Side-chain swaps in an antibody against RuvA

The target is the Holliday junction branch migration complex subunit RuvA of Salinibacter ruber.

Target sequence: MIDYVSGTLVDKTTDSALVDVNGLGYRVHVPTSTYKRLPDTDEEVTLHTYHYLREDDESLYGFATKAERTVFETMTGVSRVGPKLALSALSAMTPTELRDHVMEGDKSRLTQISGVGTKTADRLIVELRDRLADLDVLEDTSPLSGGSDARAEARADALEALTELGLSKADAERSIRQVLRDNAGIQSADELVRRALKADQE

Starting Fv, with heavy (HC) and light (LC) chains each numbered sequentially: VH: QVQLQESGPGLVRPSQTLSLTCTVSGYSISSDYYWSWVRQPPGRGLEWIGYIYYSGSTTYNPSLKSRVTMLRDTSKNQFSLRLSSVTAADTAVYYCARDDYYYPSGDTYNPFDYWGQGSLVTVSS VL: DIQMTQSPSSLSASVGDRVTITCRASQSISSYLNWYQQKPGKAPKLLIYAASSLQSGVPSRFSGSGSGTDFTFTISSLQPEDIATYYCQQDYDTPLTFGQGTKVEIK

The two are predicted to dock like this:
């Protein structure tokens, strides 16, 4: 239901962000990798979200990138893999690293995720191999060394989203480039994607 | 209630293939869990042979891997062990068992002790 | 392969005695250690999982402790029905491996 939240960051902890969206405060659970990329409080933030709804549980999970959200959704779709394990994986490694270790069957790397023994690693390899193979175009877009790369990150995320929607890499790059020529100040991946899709249709 | 029962020949000649079947009732072997074979030579300790995961993926003890095959028949809710080229050292009680994983970060853990009653297989000429 | 070494290999104690069995892993297995009881002619029975967690239906006189490489299993007051062989087993990595067993007898 809720695909993203965009608003003012009111508060953050190492595992959550409180985002004010026009007077509604959303408490969003985040992996450590997303926490490290949150802006200072009172600044604008957009998180890709997954609305986790079960009979006795309703939680909103948030991610800096769509790749991270896709991994979370893929993992929690596996029988007996819960949100805690999925967040631990994303806190320990990038989506690309996780896919590569799963595809290679590298148990020793997977057991480095907090709380993962060899039987859990076996389950992850077996259950995720085919599902993560479809994500072979995913790139690590985390700005590990700097907070000033927000525009570059938004472009990378927009490119990934457009190729996932079926555009060729070349067409996606051309559409994003055209949007940025007309609207140089855009720093939101969602806004880039939205405008790129409209430009392509015109 | 989950129950496991081993079946197969109690006597196998050297160099032949030992073949055992575990019949499971009360739970579908394709729904979850690991389905294991463990053996115990008379008067000795326990040796894990391998397991077949509910998805069909197999993992074998490296010491036996060249001689072991595990298969399942989901329509009969059975999983089986084949051990080729047997010798007197393969004489043991063979158990099938259901197994699970543990994740200490607060997710549920279903520690199970469902074992079959065991089947003695003697390798003798 | 992760080797599990139990000590002692056998022991004899009186009813009411405290019994202690140790198990050492050749490398760290965190808390992925289980304890089983096996009576003659029977399949093993799980008593303790995750080093210290008591399986449902197991009497509270049984306990376990430890993490990493060194683990301890204790019967606080030995009973006649506790005559059995006890095994530790690591559940961290394949191949899954058992200790050689500790035979417990009544004097």
């Amino acid at each position: 239901m809720i695909d993203y939240v965009s608003g003012t960051l009111v508060d953050k902890t190492t595992d959550s962000a409180l985002v004010d969206v026009n007077g509604l405060g959303y408490r969003v659970h985040v992996p450590t990798s997303t926490y490290k990329r949150l802006p200072d409080t009172d600044e604008e933030v957009t998180l890709h979200t997954y609305h986790y709804l079960r009979e006795d549980d309703e939680s909103l999970y948030g991610f800096a990138t769509k790749a991270e959200r896709t991994v979370f959704e893929t993992m929690t779709g596996v029988s007996r893999v819960g949100p805690k394990l999925a967040l631990s994986a994303l806190s320990a490694m990038t989506p690309t690293e996780l896919r590569d270790h799963v595809m290679e069957g590298d148990k020793s790397r997977l057991t480095q995720i907090s709380g993962v023994g060899t039987k859990t690693a076996d389950r992850l390899i077996v259950e995720l191999r085919d599902r993560l193979a479809d994500l072979d175009v995913l790139e690590d877009t985390s700005p590990l060394s700097g907070g000033s790369d927000a525009r570059a990150e938004a472009r990378a995320d927009a490119l990934e989203a457009l190729t996932e929607l079926g555009l060729s890499k070349a067409d996606a790059e051309r559409s994003i480039r055209q949007v940025l020529r007309d609207n140089a100040g855009i720093q939101s991946a969602d806004e880039l994607v939205r405008r790129a899709l409209k430009a392509d249709q015109e | 209630q989950v129950q496991l029962q081993e079946s197969g020949p109690g006597l196998v000649r050297p160099s032949q293939t030992l073949s055992l079947t575990c019949t499971v009732s009360g739970y579908s072997i394709s729904s979850d869990y690991y389905w294991s074979w463990v053996r115990q030579p008379p008067g000795r300790g326990l040796e894990w042979i391998g397991y077949i995961y509910y998805s069909g993926s197999t993992t074998y003890n490296p010491s036996l891997k060249s001689r072991v095959t595990m298969l399942r028949d989901t329509s009969k809710n059975q999983f089986s062990l084949r051990l080729s080229s047997v010798t007197a050292a393969d004489t043991a009680v063979y158990y099938c068992a259901r197994d699970d994983y543990y994740y200490p970060s607060g997710d549920t853990y279903n520690p199970f002790d469902y074992w079959g009653q065991g089947s003695l297989v003697t390798v003798s000429s | 392969d992760i080797q599990m070494t139990q000590s002692p290999s056998s022991l004899s104690a009186s009813v009411g005695d405290r019994v202690t069995i140790t198990c050492r892993a050749s490398q760290s297995i965190s808390s992925y250690l289980n304890w089983y009881q096996q009576k003659p002619g029977k399949a093993p029975k799980l008593l303790i999982y995750a080093a210290s967690s008591l399986q449902s239906g197991v009497p509270s006189r049984f306990s376990g402790s430890g993490s990493g490489t060194d683990f301890t299993f204790t019967i606080s007051s030995l009973q006649p029905e506790d005559i059995a062989t006890y095994y530790c087993q690591q559940d961290y990595d394949t191949p899954l491996t058992f200790g050689q067993g500790t035979k417990v007898e009544i004097k």

All structures here are computer models, and the effects on binding are predicted from them rather than measured.

The first candidate combines HC S57K in CDR-H2, HC T108Y in CDR-H3 and LC D91H in CDR-L3. The starting antibody has no reliable placement on RuvA, so the old residues have no assignable partners. Predicted stability stays equally poor, and the placement remains uncertain. The starting design continues as the template, the best so far, on which new swaps are made.

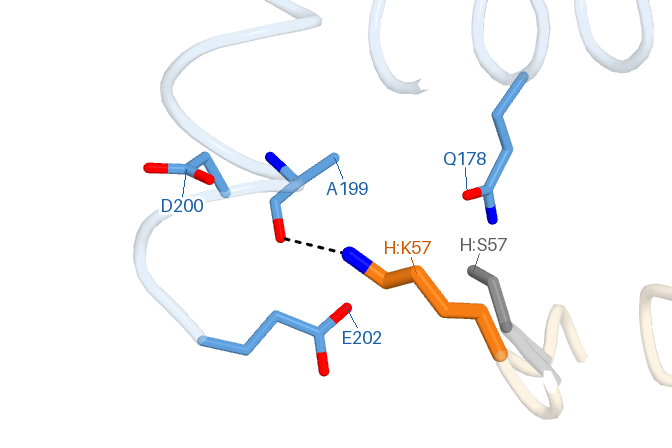
HC S57K near target Q178, A199, D200 and E202, with the old binder overlaid on the new pose, the old side chain gray, the new one orange and target residues blue. In every panel, a dashed line is a polar contact in that particular model; the text goes by what most predictions agree on, which may be fewer bonds.

HC T108Y is next paired with HC N110D, both at CDR-H3 positions without known partners. The pair is predicted neither to stabilize nor to destabilize the complex. No definite binding mode emerges, and the template stands.

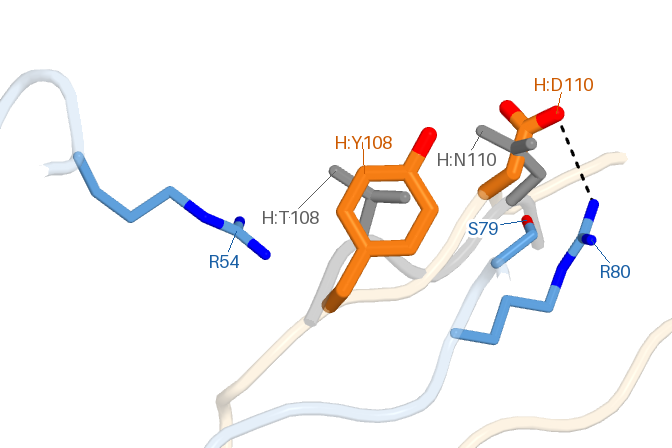
HC T108Y and N110D near target R54, S79 and R80, with the old binder overlaid on the new pose.

HC Y103L exchanges a CDR-H3 tyrosine, its contacts undefined, for a smaller aliphatic residue. This is predicted to stabilize the complex slightly, and the candidate becomes the template. The placement is still too uncertain to suggest why.

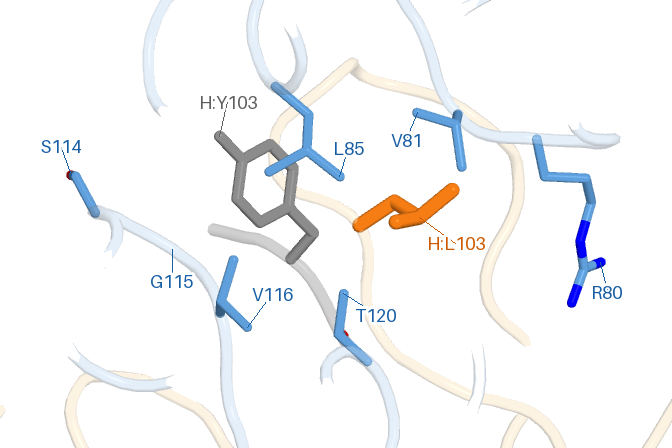
HC Y103L among target R80, V81, L85, S114 and G115.

LC D91H, now alone, removes a negative charge with no identifiable partner. The swap is predicted to destabilize the complex and is dropped. Histidine cannot be placed reliably either, so a role for the charge is only a guess.

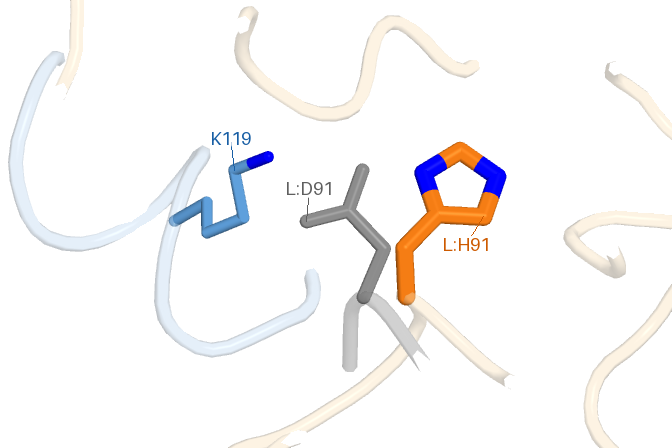
LC D91H beside target K119.

HC N110D turns an amide with unresolved contacts into a carboxylate of similar size. Predicted stability is essentially unchanged, so the template keeps asparagine. The aspartate makes no consistent contact with RuvA.

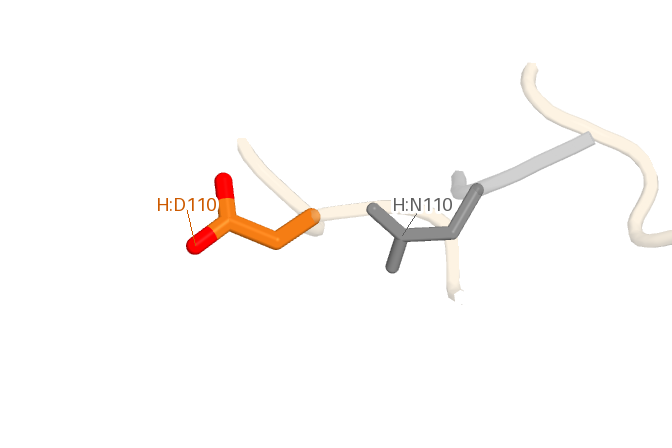
HC N110D, with the old binder overlaid on the new pose and no target residue close enough to draw.

HC S55R and S57Y enlarge two CDR-H2 serines that have no established partners. Together they are predicted to stabilize the complex, and both enter the template. The antibody now has a defined position, with both new side chains against V126 on a target helix. They probably cover nonpolar surface better than serines can, though their separate shares are unknown.

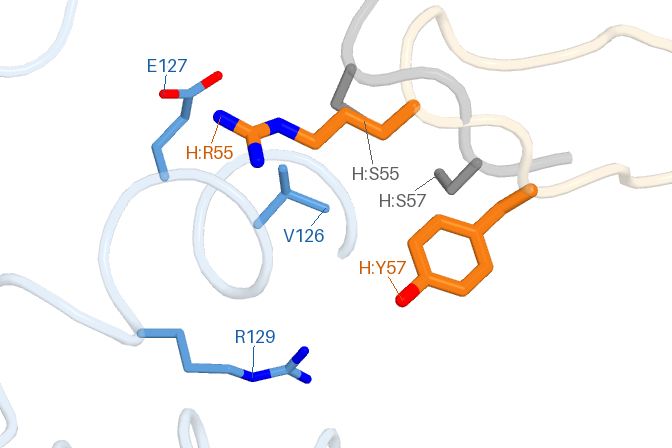
HC S55R and S57Y near target V126, E127 and R129.

HC N110D returns on this template, where the asparagine has no lasting contact with RuvA. This time it is predicted to stabilize the complex greatly, and it is retained. The aspartate also lacks a steady target partner. Elsewhere, HC R55 gains a hydrogen bond to the backbone of target V126, LC Y92 and target K119 form one between their backbones, and HC D32 loses a salt bridge to target R123. The effect appears indirect, perhaps through the shape of CDR-H3, and seems to depend on the altered CDR-H2.

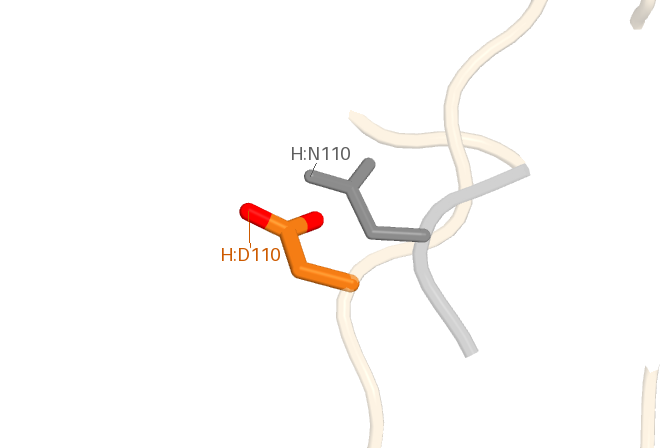
HC N110D, with no target residue near enough to show.

LC D91H is applied to an aspartate that now lies against target K119 and forms a salt bridge with it. Strong destabilization is predicted, and the template is unchanged. With histidine the antibody loses its defined position, plausibly because a mostly neutral ring cannot replace the lysine's countercharge.

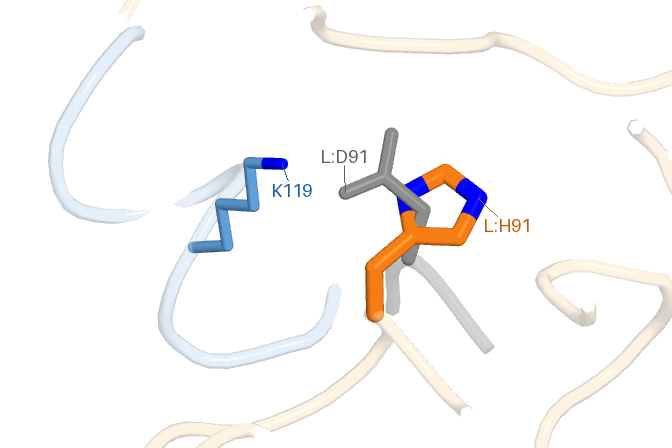
LC D91H next to target K119.

LC T94Y replaces a CDR-L3 threonine that hydrogen-bonds to target T118 through both backbone and side chain. The swap is predicted to destabilize the complex severely and is discarded. The tyrosine rests on target K107 and the antibody shifts, with HC Y53 trading target R123, V126 and E127 for D122. The ring is probably too bulky to preserve threonine's close fit.

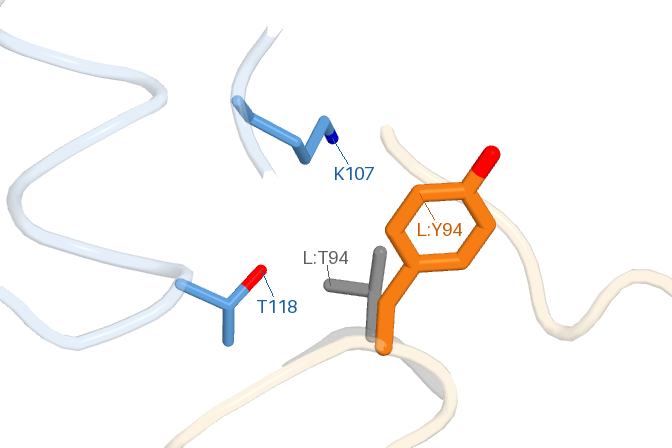
LC T94Y with target K107 and T118, the old binder overlaid on the new pose.

In CDR-L1, LC Y32W alters a tyrosine that hydrogen-bonds to the backbone of target G115. The prediction is a destabilized complex, so tyrosine stays. Tryptophan only grazes target G115 and T120, and the bond from HC R55 to the target V126 backbone disappears. The indole seems unable to reproduce the geometry of the hydroxyl bond.

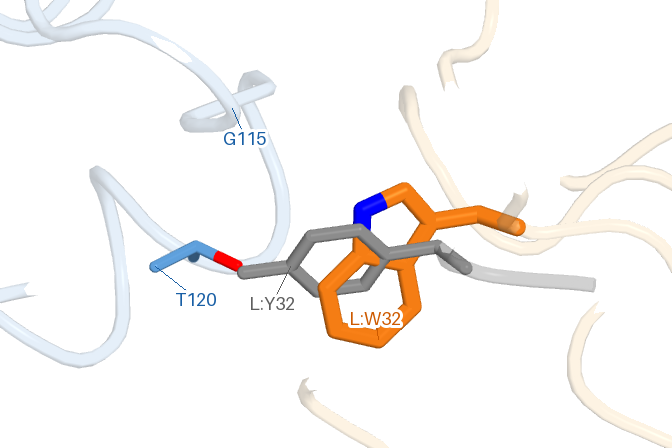
LC Y32W near target G115 and T120.

Another candidate combines HC Y53Q, L103D and S105Y. In the template, HC Y53 lies across target R123, V126 and E127 and hydrogen-bonds to the glutamate, HC L103 touches target R80 and V81, and HC S105 meets target K84. The set is predicted, with some doubt, to destabilize the complex and is not adopted. In a shifted pose, the glutamine bonds to the backbone of target D122, the aspartate to that of G82, and the tyrosine to those of S114 and G115. These gains may not repay the hydrogen bonds lost by HC R55 and Y101, or the cost of placing a charge against nonpolar target V81 and L85.

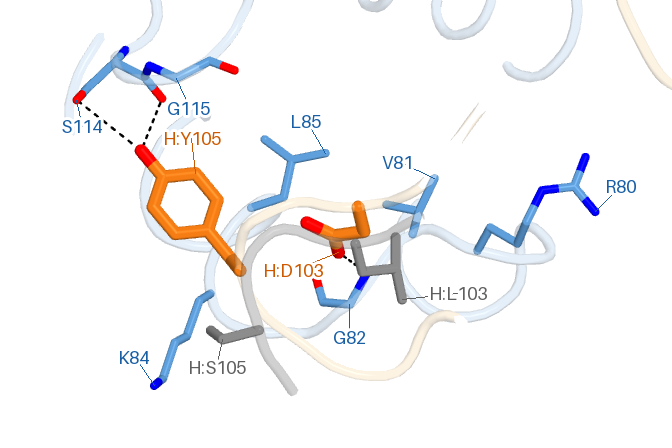
HC S105Y and L103D among target V81, G82, K84, L85, S114 and G115.

HC L103Y restores the original tyrosine where leucine leans on target R80 and V81. The reversal is predicted to stabilize the complex and gives a new template. The ring lies against target K84, L85 and G115, while the hydroxyl bonds to S88 and the backbone of S114. Leucine's slight earlier advantage arose without a reliable pose, so tyrosine's reach and polar tip may pay off only once the antibody is seated.

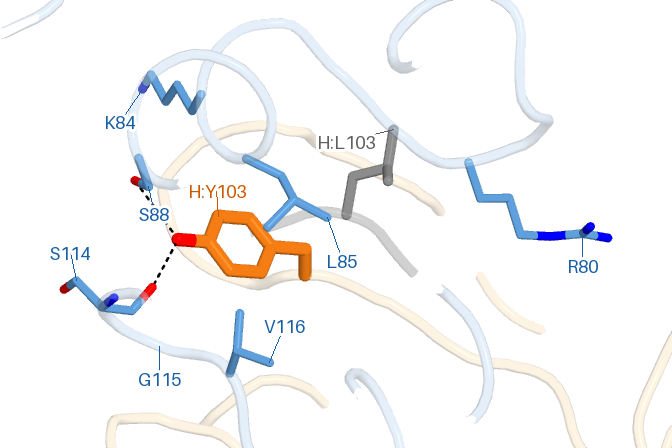
HC L103Y with target R80, K84, L85, S88, S114 and G115.

LC D91H is tested in this setting, with the aspartate still touching and salt-bridging target K119. It is predicted to destabilize the complex sharply and is again rejected. The placement becomes uncertain once more, which supports the view that this ion pair is an anchor.

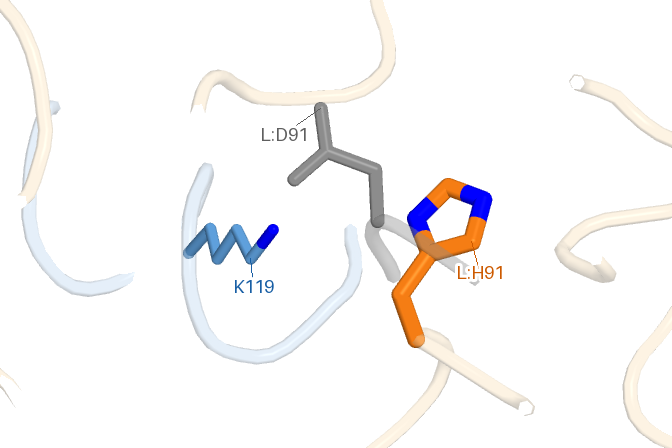
LC D91H and target K119.

HC D100Q, HC D107M and LC Y32T come together. HC D100 forms a salt bridge with target R80 and bonds through its backbone to K119, HC D107 touches target G82, and LC Y32 holds target G115. Little change in stability is predicted, and the template is kept. The pose moves, leaving glutamine and threonine without regular partners, while methionine settles against target K84, L85 and G115. New packing and hydrogen bonds elsewhere may offset the losses, but no swap is shown to be neutral alone.

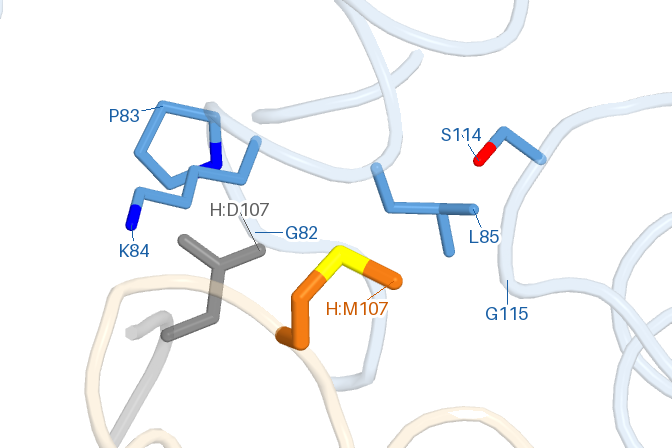
HC D107M among target G82, P83, K84, L85, S114 and G115.

HC T108Y and LC T94Y change two threonines, the first without a steady target contact and the second bonded to target T118. This pair is predicted to destabilize the complex greatly and is set aside. HC Y108 merely brushes target R80. LC Y94 contacts target T118, K119 and D122 and bonds to D122, but the bonds to T118 are gone, as is the salt bridge from HC R55 to target E127. Given its effect alone, LC T94Y is the likelier cause.

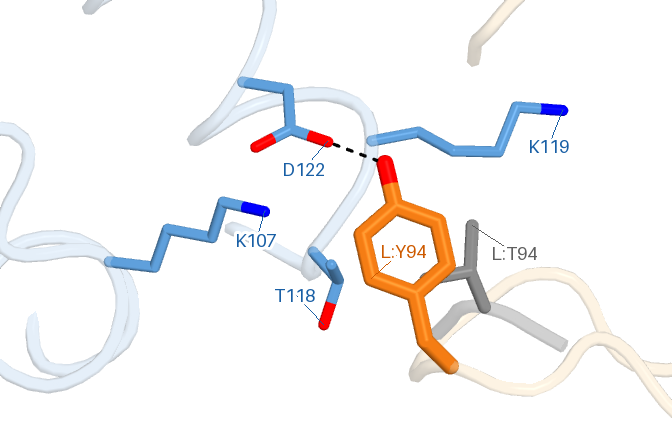
LC T94Y near target K107, T118, K119 and D122.

HC R55S and Y57S restore the CDR-H2 serines, while HC D110E lengthens an acid that has no regular target partner. The arginine touches target V126 and pairs with E127, and the tyrosine covers target D122 and V126. A large destabilization is predicted, leaving the template as it is. HC S55 still reaches target V126 but has no salt bridge, and neither HC S57 nor HC E110 keeps a contact. A looser grip on the helix is a plausible reason, though the longer acid may contribute.

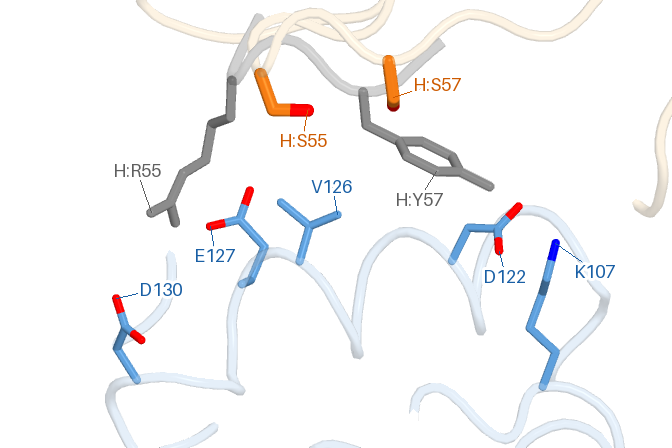
HC R55S and Y57S near target D122, V126, E127 and D130.

The best design overall carries HC S55R, S57Y and N110D, which together are predicted to stabilize the complex greatly relative to the start.

Final sequence: VH: QVQLQESGPGLVRPSQTLSLTCTVSGYSISSDYYWSWVRQPPGRGLEWIGYIYYRGYTTYNPSLKSRVTMLRDTSKNQFSLRLSSVTAADTAVYYCARDDYYYPSGDTYDPFDYWGQGSLVTVSS VL: DIQMTQSPSSLSASVGDRVTITCRASQSISSYLNWYQQKPGKAPKLLIYAASSLQSGVPSRFSGSGSGTDFTFTISSLQPEDIATYYCQQDYDTPLTFGQGTKVEIK

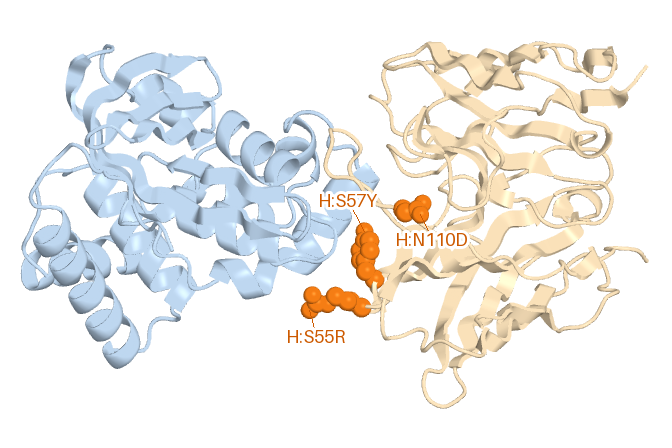
The whole final complex, with the target pale blue, the binder pale orange and side chains that differ from the start as orange spheres.

The predictions favor a binder that follows the RuvA helix from T118 to E127 with complementary charges and broad side chains. They call for an acid at LC 91 opposite target K119 and a small hydrogen-bonding residue at LC 94 beside target T118. Farther along, they favor arginine at HC 55 with tyrosine at HC 57, which join HC Y53 over target V126 while the arginine pairs with E127. At target S114 and G115, tyrosines at HC 103 and LC 32 supply both packing and bonds to the backbone. Aspartate is preferred at HC 110 once CDR-H2 is engaged, although it makes no steady target contact. HC D32 and D100 pair with target R80, but neither is shown to be essential.

The swaps to avoid, by these predictions, are histidine at LC 91, tyrosine at LC 94 and tryptophan at LC 32, each of which gives up a specific polar contact for a bulkier side chain.